# Nanobody recognition of a DUF2508 domain-containing protein

The starting design was a 120-residue nanobody set against a largely helical surface of a DUF2508 domain-containing protein from Peribacillus. Every structure and outcome here reflects a computed view of the interface, not a laboratory measurement.

Target sequence, possibly one domain of the protein: MFFRKKKRLRNEFNEALIEELEQLKRNWHNQKSLLEKSVDPSEEVIAQARLAEVKYFYLFREVKRRNVHIQR

Starting nanobody sequence: EVQLVESGGGLVQPGGSLRLSCTTSTSTSGITYRGWYRQAPGKQRELVASIFSLGVTEYADSMKGRFTISRDNARNTVFLEMNNLTTEDTAVYYCNALIEPSGGELEDYWGQGTQVTVSS

Computed backbone of the complex, before any changes:
Amino acid sequence: MFFRKKKRLRNEFNEALIEELEQLKRNWHNQKSLLEKSVDPSEEVIAQARLAEVKYFYLFREVKRRNVHIQR
Amino acid sequence: EVQLVESGGGLVQPGGSLRLSCTTSTSTSGITYRGWYRQAPGKQRELVASIFSLGVTEYADSMKGRFTISRDNARNTVFLEMNNLTTEDTAVYYCNALIEPSGGELEDYWGQGTQVTVSS
């Protein structure tokens, strides 16, 4: 029972992280679409797409680590 | 449904080399990340090397220069080339993939692992 209430406070924190994760996911998809539609993409376009992918991945891993640690 | 199959492990002498392979059971266009992890007895699983769908690679600091991650997308395969192996590299090596189905959440997949043993 108390684990559910503690998890409620941590769930609010996790919901904020999930919201940020969804923002990074949308940005990554947007950058991938821009890259795919480019005829001759600049190094900057390529770098931004790569950056967006890595940022999304690292936040995903951080969210996953926190959820596993919190849910023991 | 998605399965990762590792191969290429085995027994090797110190200073030797091995090449690990990990093949996805089906072709997926949603693979965003593939990585190699390892776990020695009594230790936590640790990152070895990563390759992202857009080509970024990363290595754990201790593996840099000895290990190389690469891929062959036509064969749905990622490789880990391991050189100058020592007994401290003895571990089970796991393939990991993150796959985003169309419109879905990112899904995390692991292989069953392949044993690498470095012993004289």

Residues are numbered sequentially along each chain, without an antibody scheme, and all mutations are in the binder.

The binder's CDR2 lay along the target helix bearing Glu53. Its Phe52 rested on target Glu53, Val54 and Phe57, while its Ser53, Leu54, Val56 and Glu58 met target residues between Ala49 and Tyr58. In CDR1, Thr32 touched target Trp28 and Tyr33 touched target Phe57, and framework Tyr37 hydrogen-bonded to target Arg61. CDR3 placed Leu98 and Leu106 over an aromatic patch formed by target Tyr56, Phe57 and Phe60. Two acids in that loop, Glu100 and Asp108, made salt bridges to target Lys25 and Lys64, respectively.

1. S53I lowered predicted affinity relative to the starting design. In CDR2, Ser53 had hydrogen-bonded to target Glu53 through both backbone and side chain, whereas the isoleucine variant could not be placed reliably. A branched hydrocarbon was probably a poor neighbour for that carboxylate. The starting design remained the current lead.

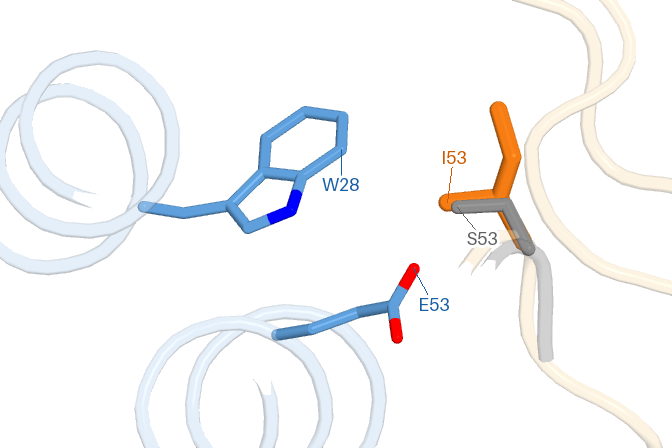
S53I is shown near target Trp28 and Glu53, with the old side chain gray, the new one orange and target residues blue. Dashes in these pictures mark polar contacts in a single prediction; the description keeps to bonds found in a majority of the models.

2. E58I left predicted affinity essentially unchanged. The CDR2 glutamate had both touched and hydrogen-bonded to target Tyr58, and isoleucine kept only the packing. Either the bond contributed little or nonpolar contact with the ring made up for it. The mutation was not kept.

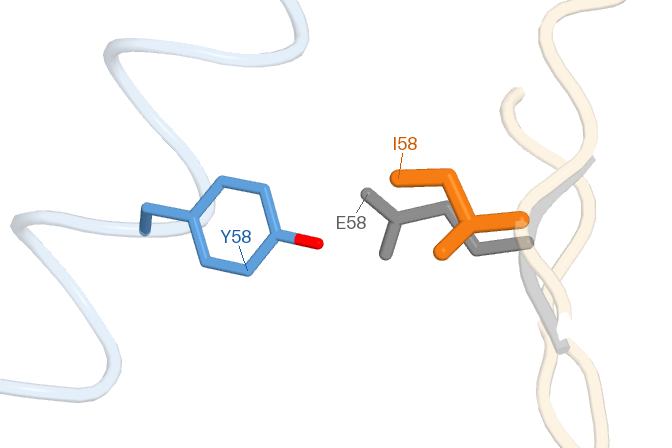
E58I is shown beside target Tyr58.

3. With L54W/G104Y/D108E, predicted affinity fell sharply. Binder Leu54 had fitted against target Ala49, Arg50 and Glu53, while in CDR3 the Gly104 backbone had bonded to target Lys25 and Asp108 had paired with target Lys64. No dependable arrangement emerged for the variant. Two large new rings may have crowded the interface, but no single mutation could be blamed.

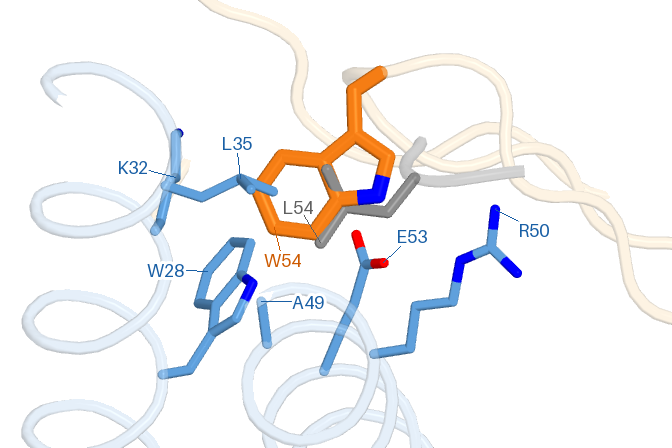
L54W is shown among target Trp28, Lys32, Leu35, Ala49, Arg50 and Glu53.

4. L54Q caused a large fall in predicted affinity. Besides its packing, Leu54 had made backbone hydrogen bonds to target Arg50 and Glu53. Glutamine could in principle make these too, yet the binder's position became uncertain. The site probably favored a nonpolar side chain against target Ala49 and the carbon stems of the two charged residues.

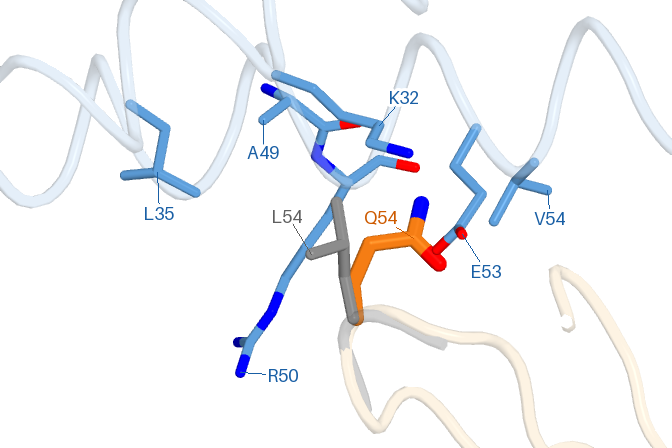
L54Q is overlaid on the earlier design's pose near target Leu35, Ala49, Arg50 and Glu53.

5. Predicted affinity fell with V56R. This CDR2 valine had lain against target Arg50 and Val54, and the variant had no well-defined placement. Arginine plausibly brought too much length to a compact contact, along with a positive charge close to that of target Arg50.

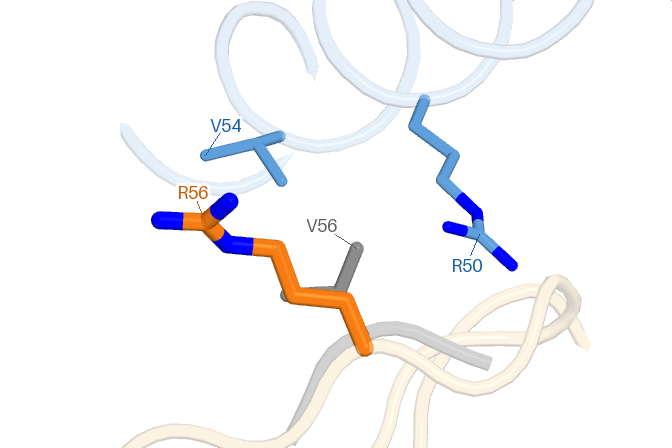
V56R is shown with target Arg50 and Val54.

6. L106N reduced predicted affinity. In CDR3, Leu106 had covered target Tyr56 and Phe60, but with asparagine the complex could not be modelled with confidence. A small polar amide was probably a poor substitute for hydrocarbon against these rings.

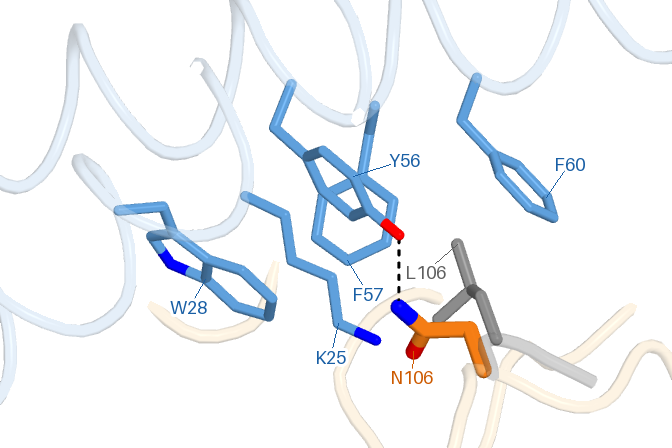
L106N is shown near target Lys25, Trp28, Tyr56, Phe57 and Phe60.

7. L106I raised predicted affinity, and the variant became the current lead. Where leucine had met target Tyr56 and Phe60, isoleucine met Phe57 and Phe60. Elsewhere, binder Tyr33 gained a hydrogen bond to target Arg61, and binder Glu100 reached target Trp28. Moving the side-chain branch closer to the backbone preserved hydrophobicity and may have seated the loop better on the aromatic patch.

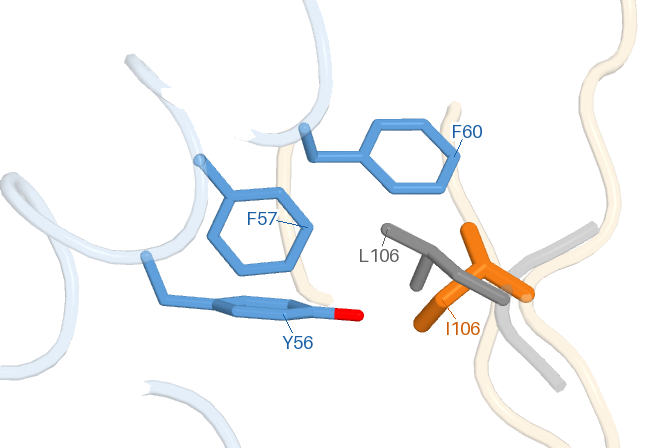
L106I is shown with target Tyr56, Phe57 and Phe60.

8. Predicted affinity rose with T32D/L98I, and both mutations were carried forward alongside L106I. Neither position changed partners: residue 32 in CDR1 still touched target Trp28 and Phe57, and residue 98 in CDR3 still touched target Phe57 and Phe60. The differences lay elsewhere. Binder Tyr33 gained packing against target Phe57, binder Leu54 reached target Leu35, and binder Glu107 formed a salt bridge with target Lys64, although binder Glu100 left target Trp28. A subtle resettling of the loops may explain the rise, but the two mutations' shares were not separable.

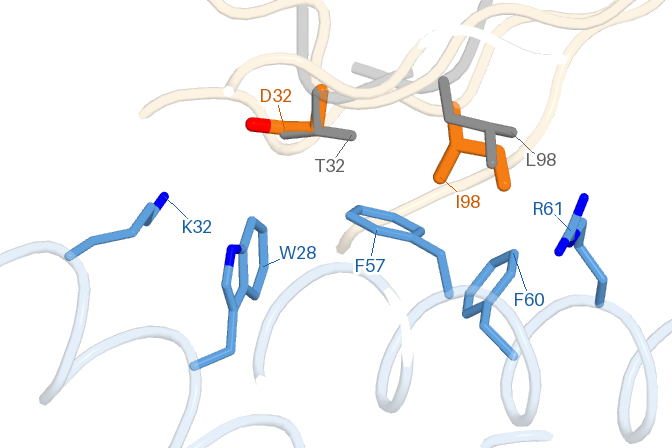
T32D/L98I is shown among target Trp28, Lys32, Phe57, Phe60 and Arg61.

9. S53N/L54N sent predicted affinity steeply down. These adjacent CDR2 residues had supplied hydrogen bonds to target Arg50 and Glu53, and the leucine's packing had extended to target Leu35 and Ala49. The variant lacked a credible binding mode. Loss of the leucine was a likely cause, given L54Q, although this pair did not isolate it.

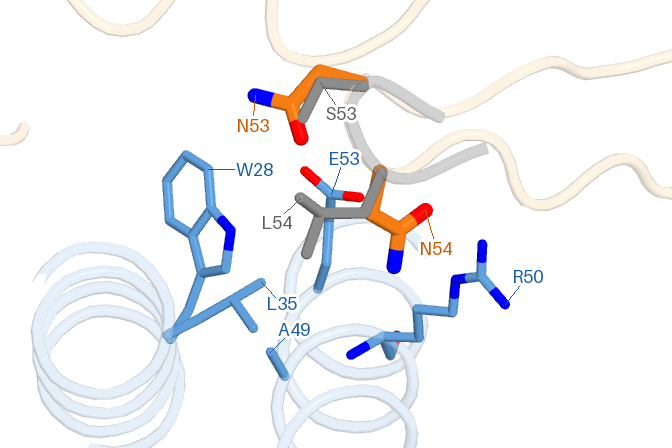
S53N/L54N is overlaid on the earlier design's pose near target Trp28, Leu35, Ala49, Arg50 and Glu53.

10. For D32I/L54F, predicted affinity fell far below that of the current lead. Binder Asp32 had adjoined target Trp28 and Phe57, and binder Leu54 had occupied the site around target Leu35 and Ala49. Both replacements were hydrophobic, yet no reliable complex resulted. A rigid phenyl ring may have fitted the leucine site badly, though the CDR1 mutation could also have contributed.

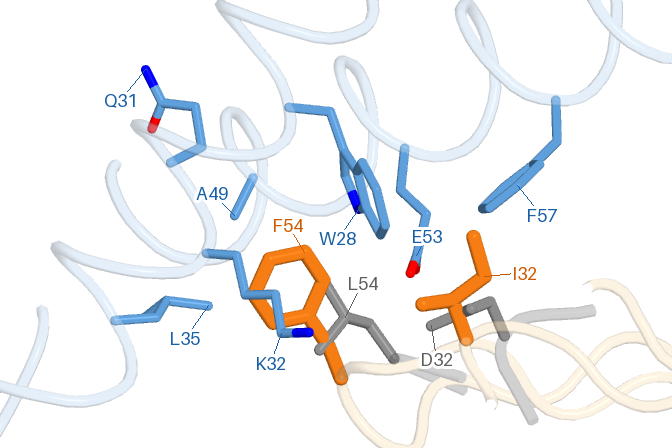
D32I/L54F is shown with target Trp28, Leu35, Ala49, Glu53 and Phe57.

11. Y33L/S50M/F52V lowered predicted affinity greatly. In CDR1, Leu33 touched target Glu53 and Phe57 but lost the tyrosine's packing and hydrogen bond with Arg61. In CDR2, Met50 exchanged the serine's bond to target Arg61 for contact with Val54, Phe57 and Tyr58, while binder Val52 no longer reached target Phe57. The nanobody shifted, gaining contacts through its Ile31 and Tyr37 but losing its Asp32 packing and a salt bridge from its Glu58 to target Arg61. The new contacts apparently could not replace the original hold around target Phe57 and Arg61.

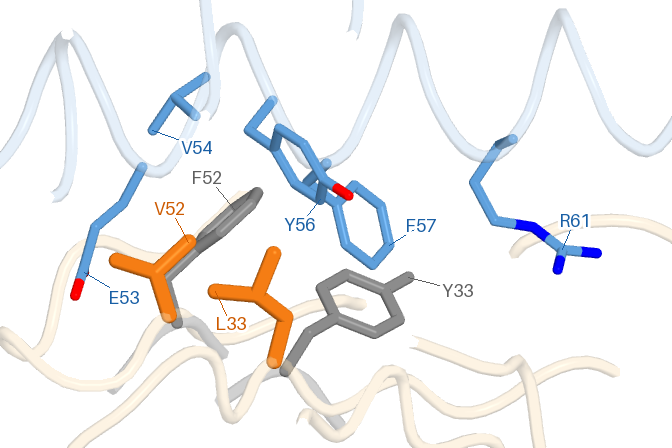
Y33L and F52V are shown with target Glu53, Val54, Tyr56, Phe57 and Arg61.

12. R34M/F52Y/S53N brought a rise in predicted affinity, and all three mutations entered the current lead. Binder Tyr52 kept the phenylalanine's contacts with target Glu53, Val54 and Phe57 and added a hydrogen bond to Arg61. Binder Asn53 only grazed target Glu53, giving up the serine's bonds, and CDR1 residue 34 had no consistent target contact before or after. Binder Ile98 and Glu100 gained packing on target Arg61 and Trp28, respectively. Against this, binder Ser50 lost its bond to target Arg61, binder Glu107 lost its salt bridge, and binder Asp32 approached the like charge of target Glu53. The new hydroxyl was a plausible contributor to the rise, but it was not tested alone.

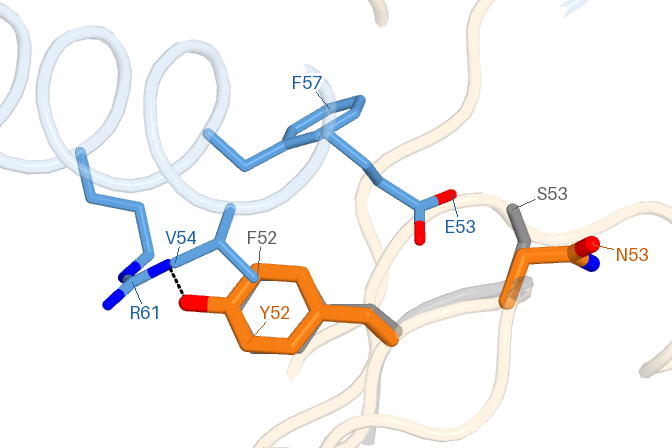
F52Y and S53N are shown with target Glu53, Val54, Phe57 and Arg61.

13. Predicted affinity dropped sharply with Y33Q/Y52L/D108Q. Both binder tyrosines had engaged target Phe57 and Arg61, and binder Asp108 had paired with target Lys64. Removing two rings and a charge left the binder without a settled position, probably because several supports were weakened together.

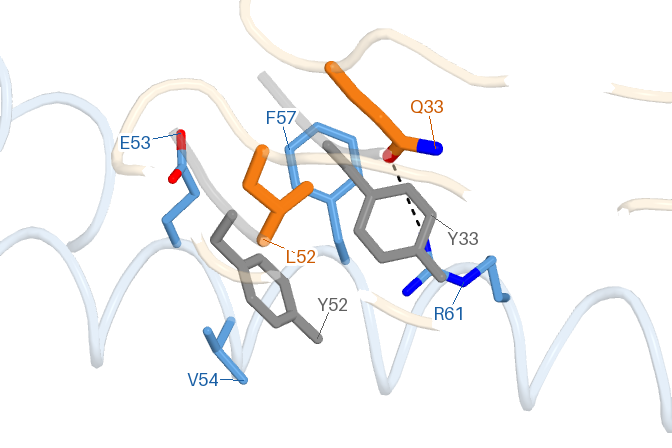
Y33Q and Y52L are shown near target Glu53, Val54, Phe57 and Arg61.

14. Y33T produced a large fall in predicted affinity. The CDR1 tyrosine had rested against target Phe57 and Arg61, and the threonine variant could not be positioned with any certainty. An aromatic ring offers a broad face to both phenyl and guanidinium groups, and threonine was probably too small to do the same.

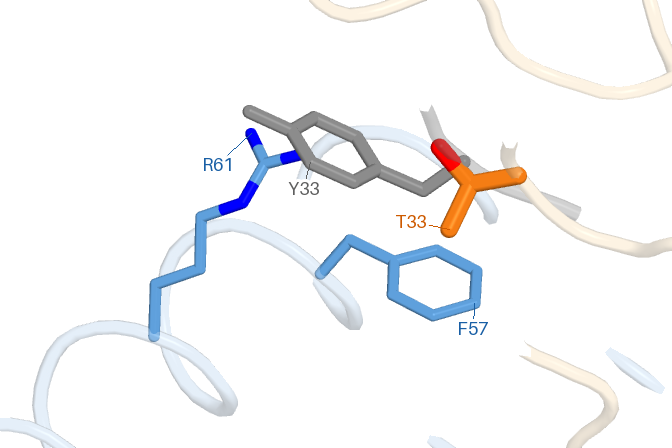
Y33T is shown beside target Phe57 and Arg61.

15. With Y33Q/D108E, predicted affinity fell steeply. Binder Tyr33 had contacted target Phe57 and Arg61, and binder Asp108 had bridged to target Lys64, but the variant's contacts were too uncertain to assign. Because glutamate preserved the charge and Y33T had been damaging alone, loss of the ring was the likelier cause. A cost from the longer acid was not excluded.

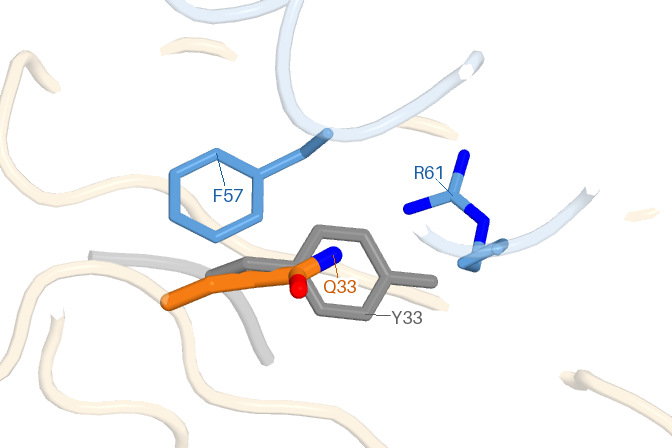
Y33Q is shown beside target Phe57 and Arg61.

16. Y52E/E100Q cut predicted affinity severely. The first mutation put an acid where the CDR2 ring had lain against target Glu53, Val54 and Phe57. The second neutralized a CDR3 residue that had formed a salt bridge with target Lys25 and a hydrogen bond with His29. No trustworthy placement was found. Lost packing, repulsion from target Glu53 and the missing ion pair could each have mattered.

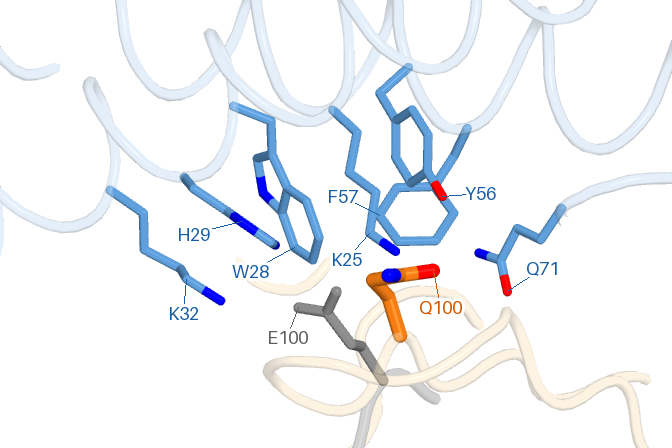
E100Q is overlaid on the earlier design's pose near target Lys25, Trp28, His29 and Lys32.

17. D32V/Y52F/E105R led to a large drop in predicted affinity. Binder Val32 retained contact with target Trp28 and Phe57. Binder Phe52 kept its packing and added target Tyr58 but lost the bond to Arg61, which regained binder Ser50 as a partner and parted from binder Ile98. In CDR3, Glu105 had formed a salt bridge with target Arg72, whereas the new arginine found no lasting partner. The charge reversal and the missing hydroxyl were both plausible causes.

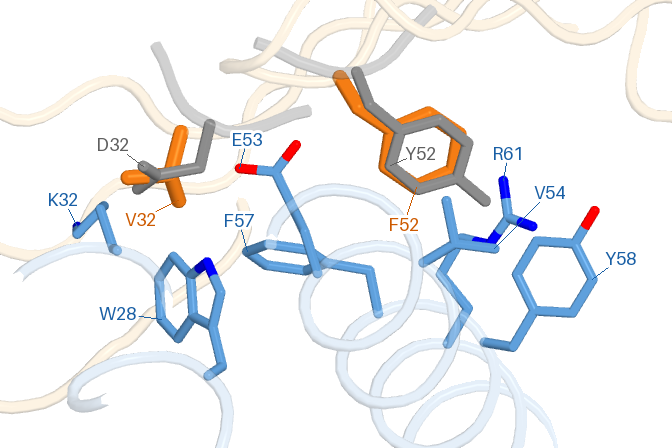
D32V and Y52F are shown among target Trp28, Glu53, Val54, Phe57, Tyr58 and Arg61.

18. Predicted affinity fell heavily with L54N. The CDR2 leucine had nestled among target Leu35, Ala49, Arg50 and Glu53, and without it the binding mode was unresolved. Asparagine is fairly close to leucine in shape, so this result, like L54Q, suggested a need for nonpolar surface.

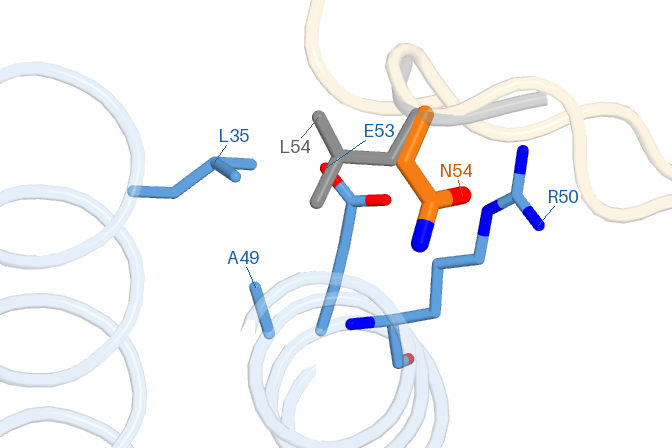
L54N is overlaid on the earlier design's pose with target Leu35, Ala49, Arg50 and Glu53.

19. Y52L lowered predicted affinity by a wide margin. Leucine still touched target Glu53, Val54 and Phe57 but could not hydrogen-bond to Arg61. Binder Ile98 also lost its packing on target Arg61, as did binder Glu100 on target His29. Reaching the same neighbours was apparently insufficient without the flat ring, its hydroxyl or both.

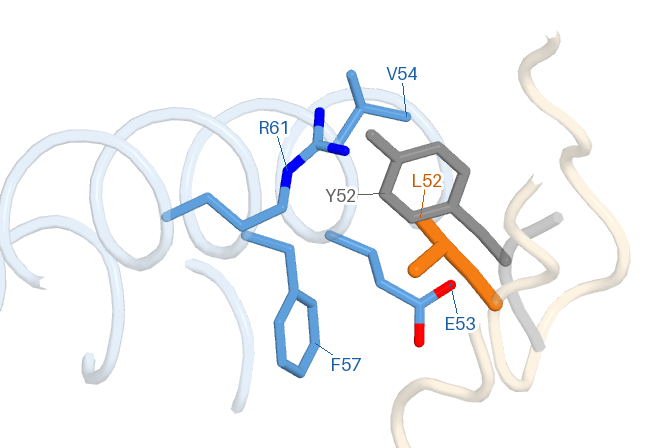
Y52L is shown with target Glu53, Val54, Phe57 and Arg61.

The best design overall was variant 12, which carried T32D/R34M/F52Y/S53N/L98I/L106I. Its predicted affinity was far above that of the starting design, and its interface was modelled with confidence.

Final nanobody sequence: EVQLVESGGGLVQPGGSLRLSCTTSTSTSGIDYMGWYRQAPGKQRELVASIYNLGVTEYADSMKGRFTISRDNARNTVFLEMNNLTTEDTAVYYCNAIIEPSGGEIEDYWGQGTQVTVSS

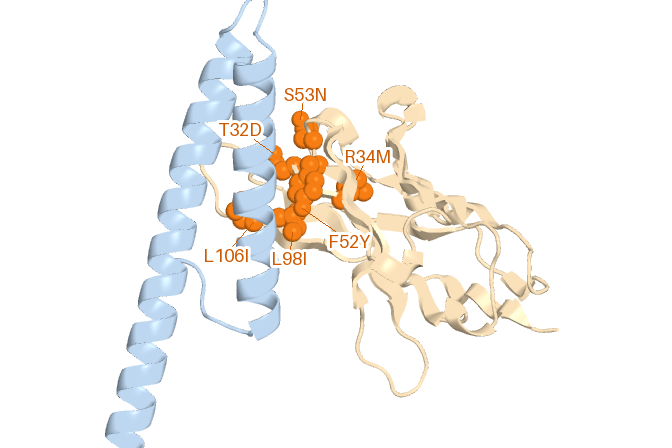
The whole final complex is shown with the target pale blue, the binder pale orange and the side chains that differ from the start as orange spheres.

The predictions favored a binder that set two aromatic rings, Tyr33 and Tyr52, around target Phe57 and Arg61, with framework Tyr37 also bonding to that arginine. Every variant that removed the ring at 33 or 52 fared far worse. Phenylalanine served at 52 in earlier leads, but tyrosine added a hydrogen bond.

Around these rings, the predictions favored aliphatic side chains of moderate size: leucine at 54 against target Leu35, Ala49, Arg50 and Glu53, valine at 56 against target Arg50 and Val54, and isoleucines at 98 and 106 on the aromatic patch. In the final complex, binder Ile106 lay on target Tyr56 and Phe60, and L106I was the only improvement shown in isolation. Acids at binder positions 100, 105 and 108 complemented target Lys25, Arg72 and Lys64, respectively, although none was mutated alone. Hydrogen bonds from binder positions 53 and 58 appeared dispensable.

On these predictions, the changes to avoid were non-aromatic residues at 33 or 52, polar amides at 54 or 106, isoleucine at 53 and arginine at 56. Large rings at 54 and loss of the CDR3 negative charges also looked unfavorable, though only on the evidence of combined mutations.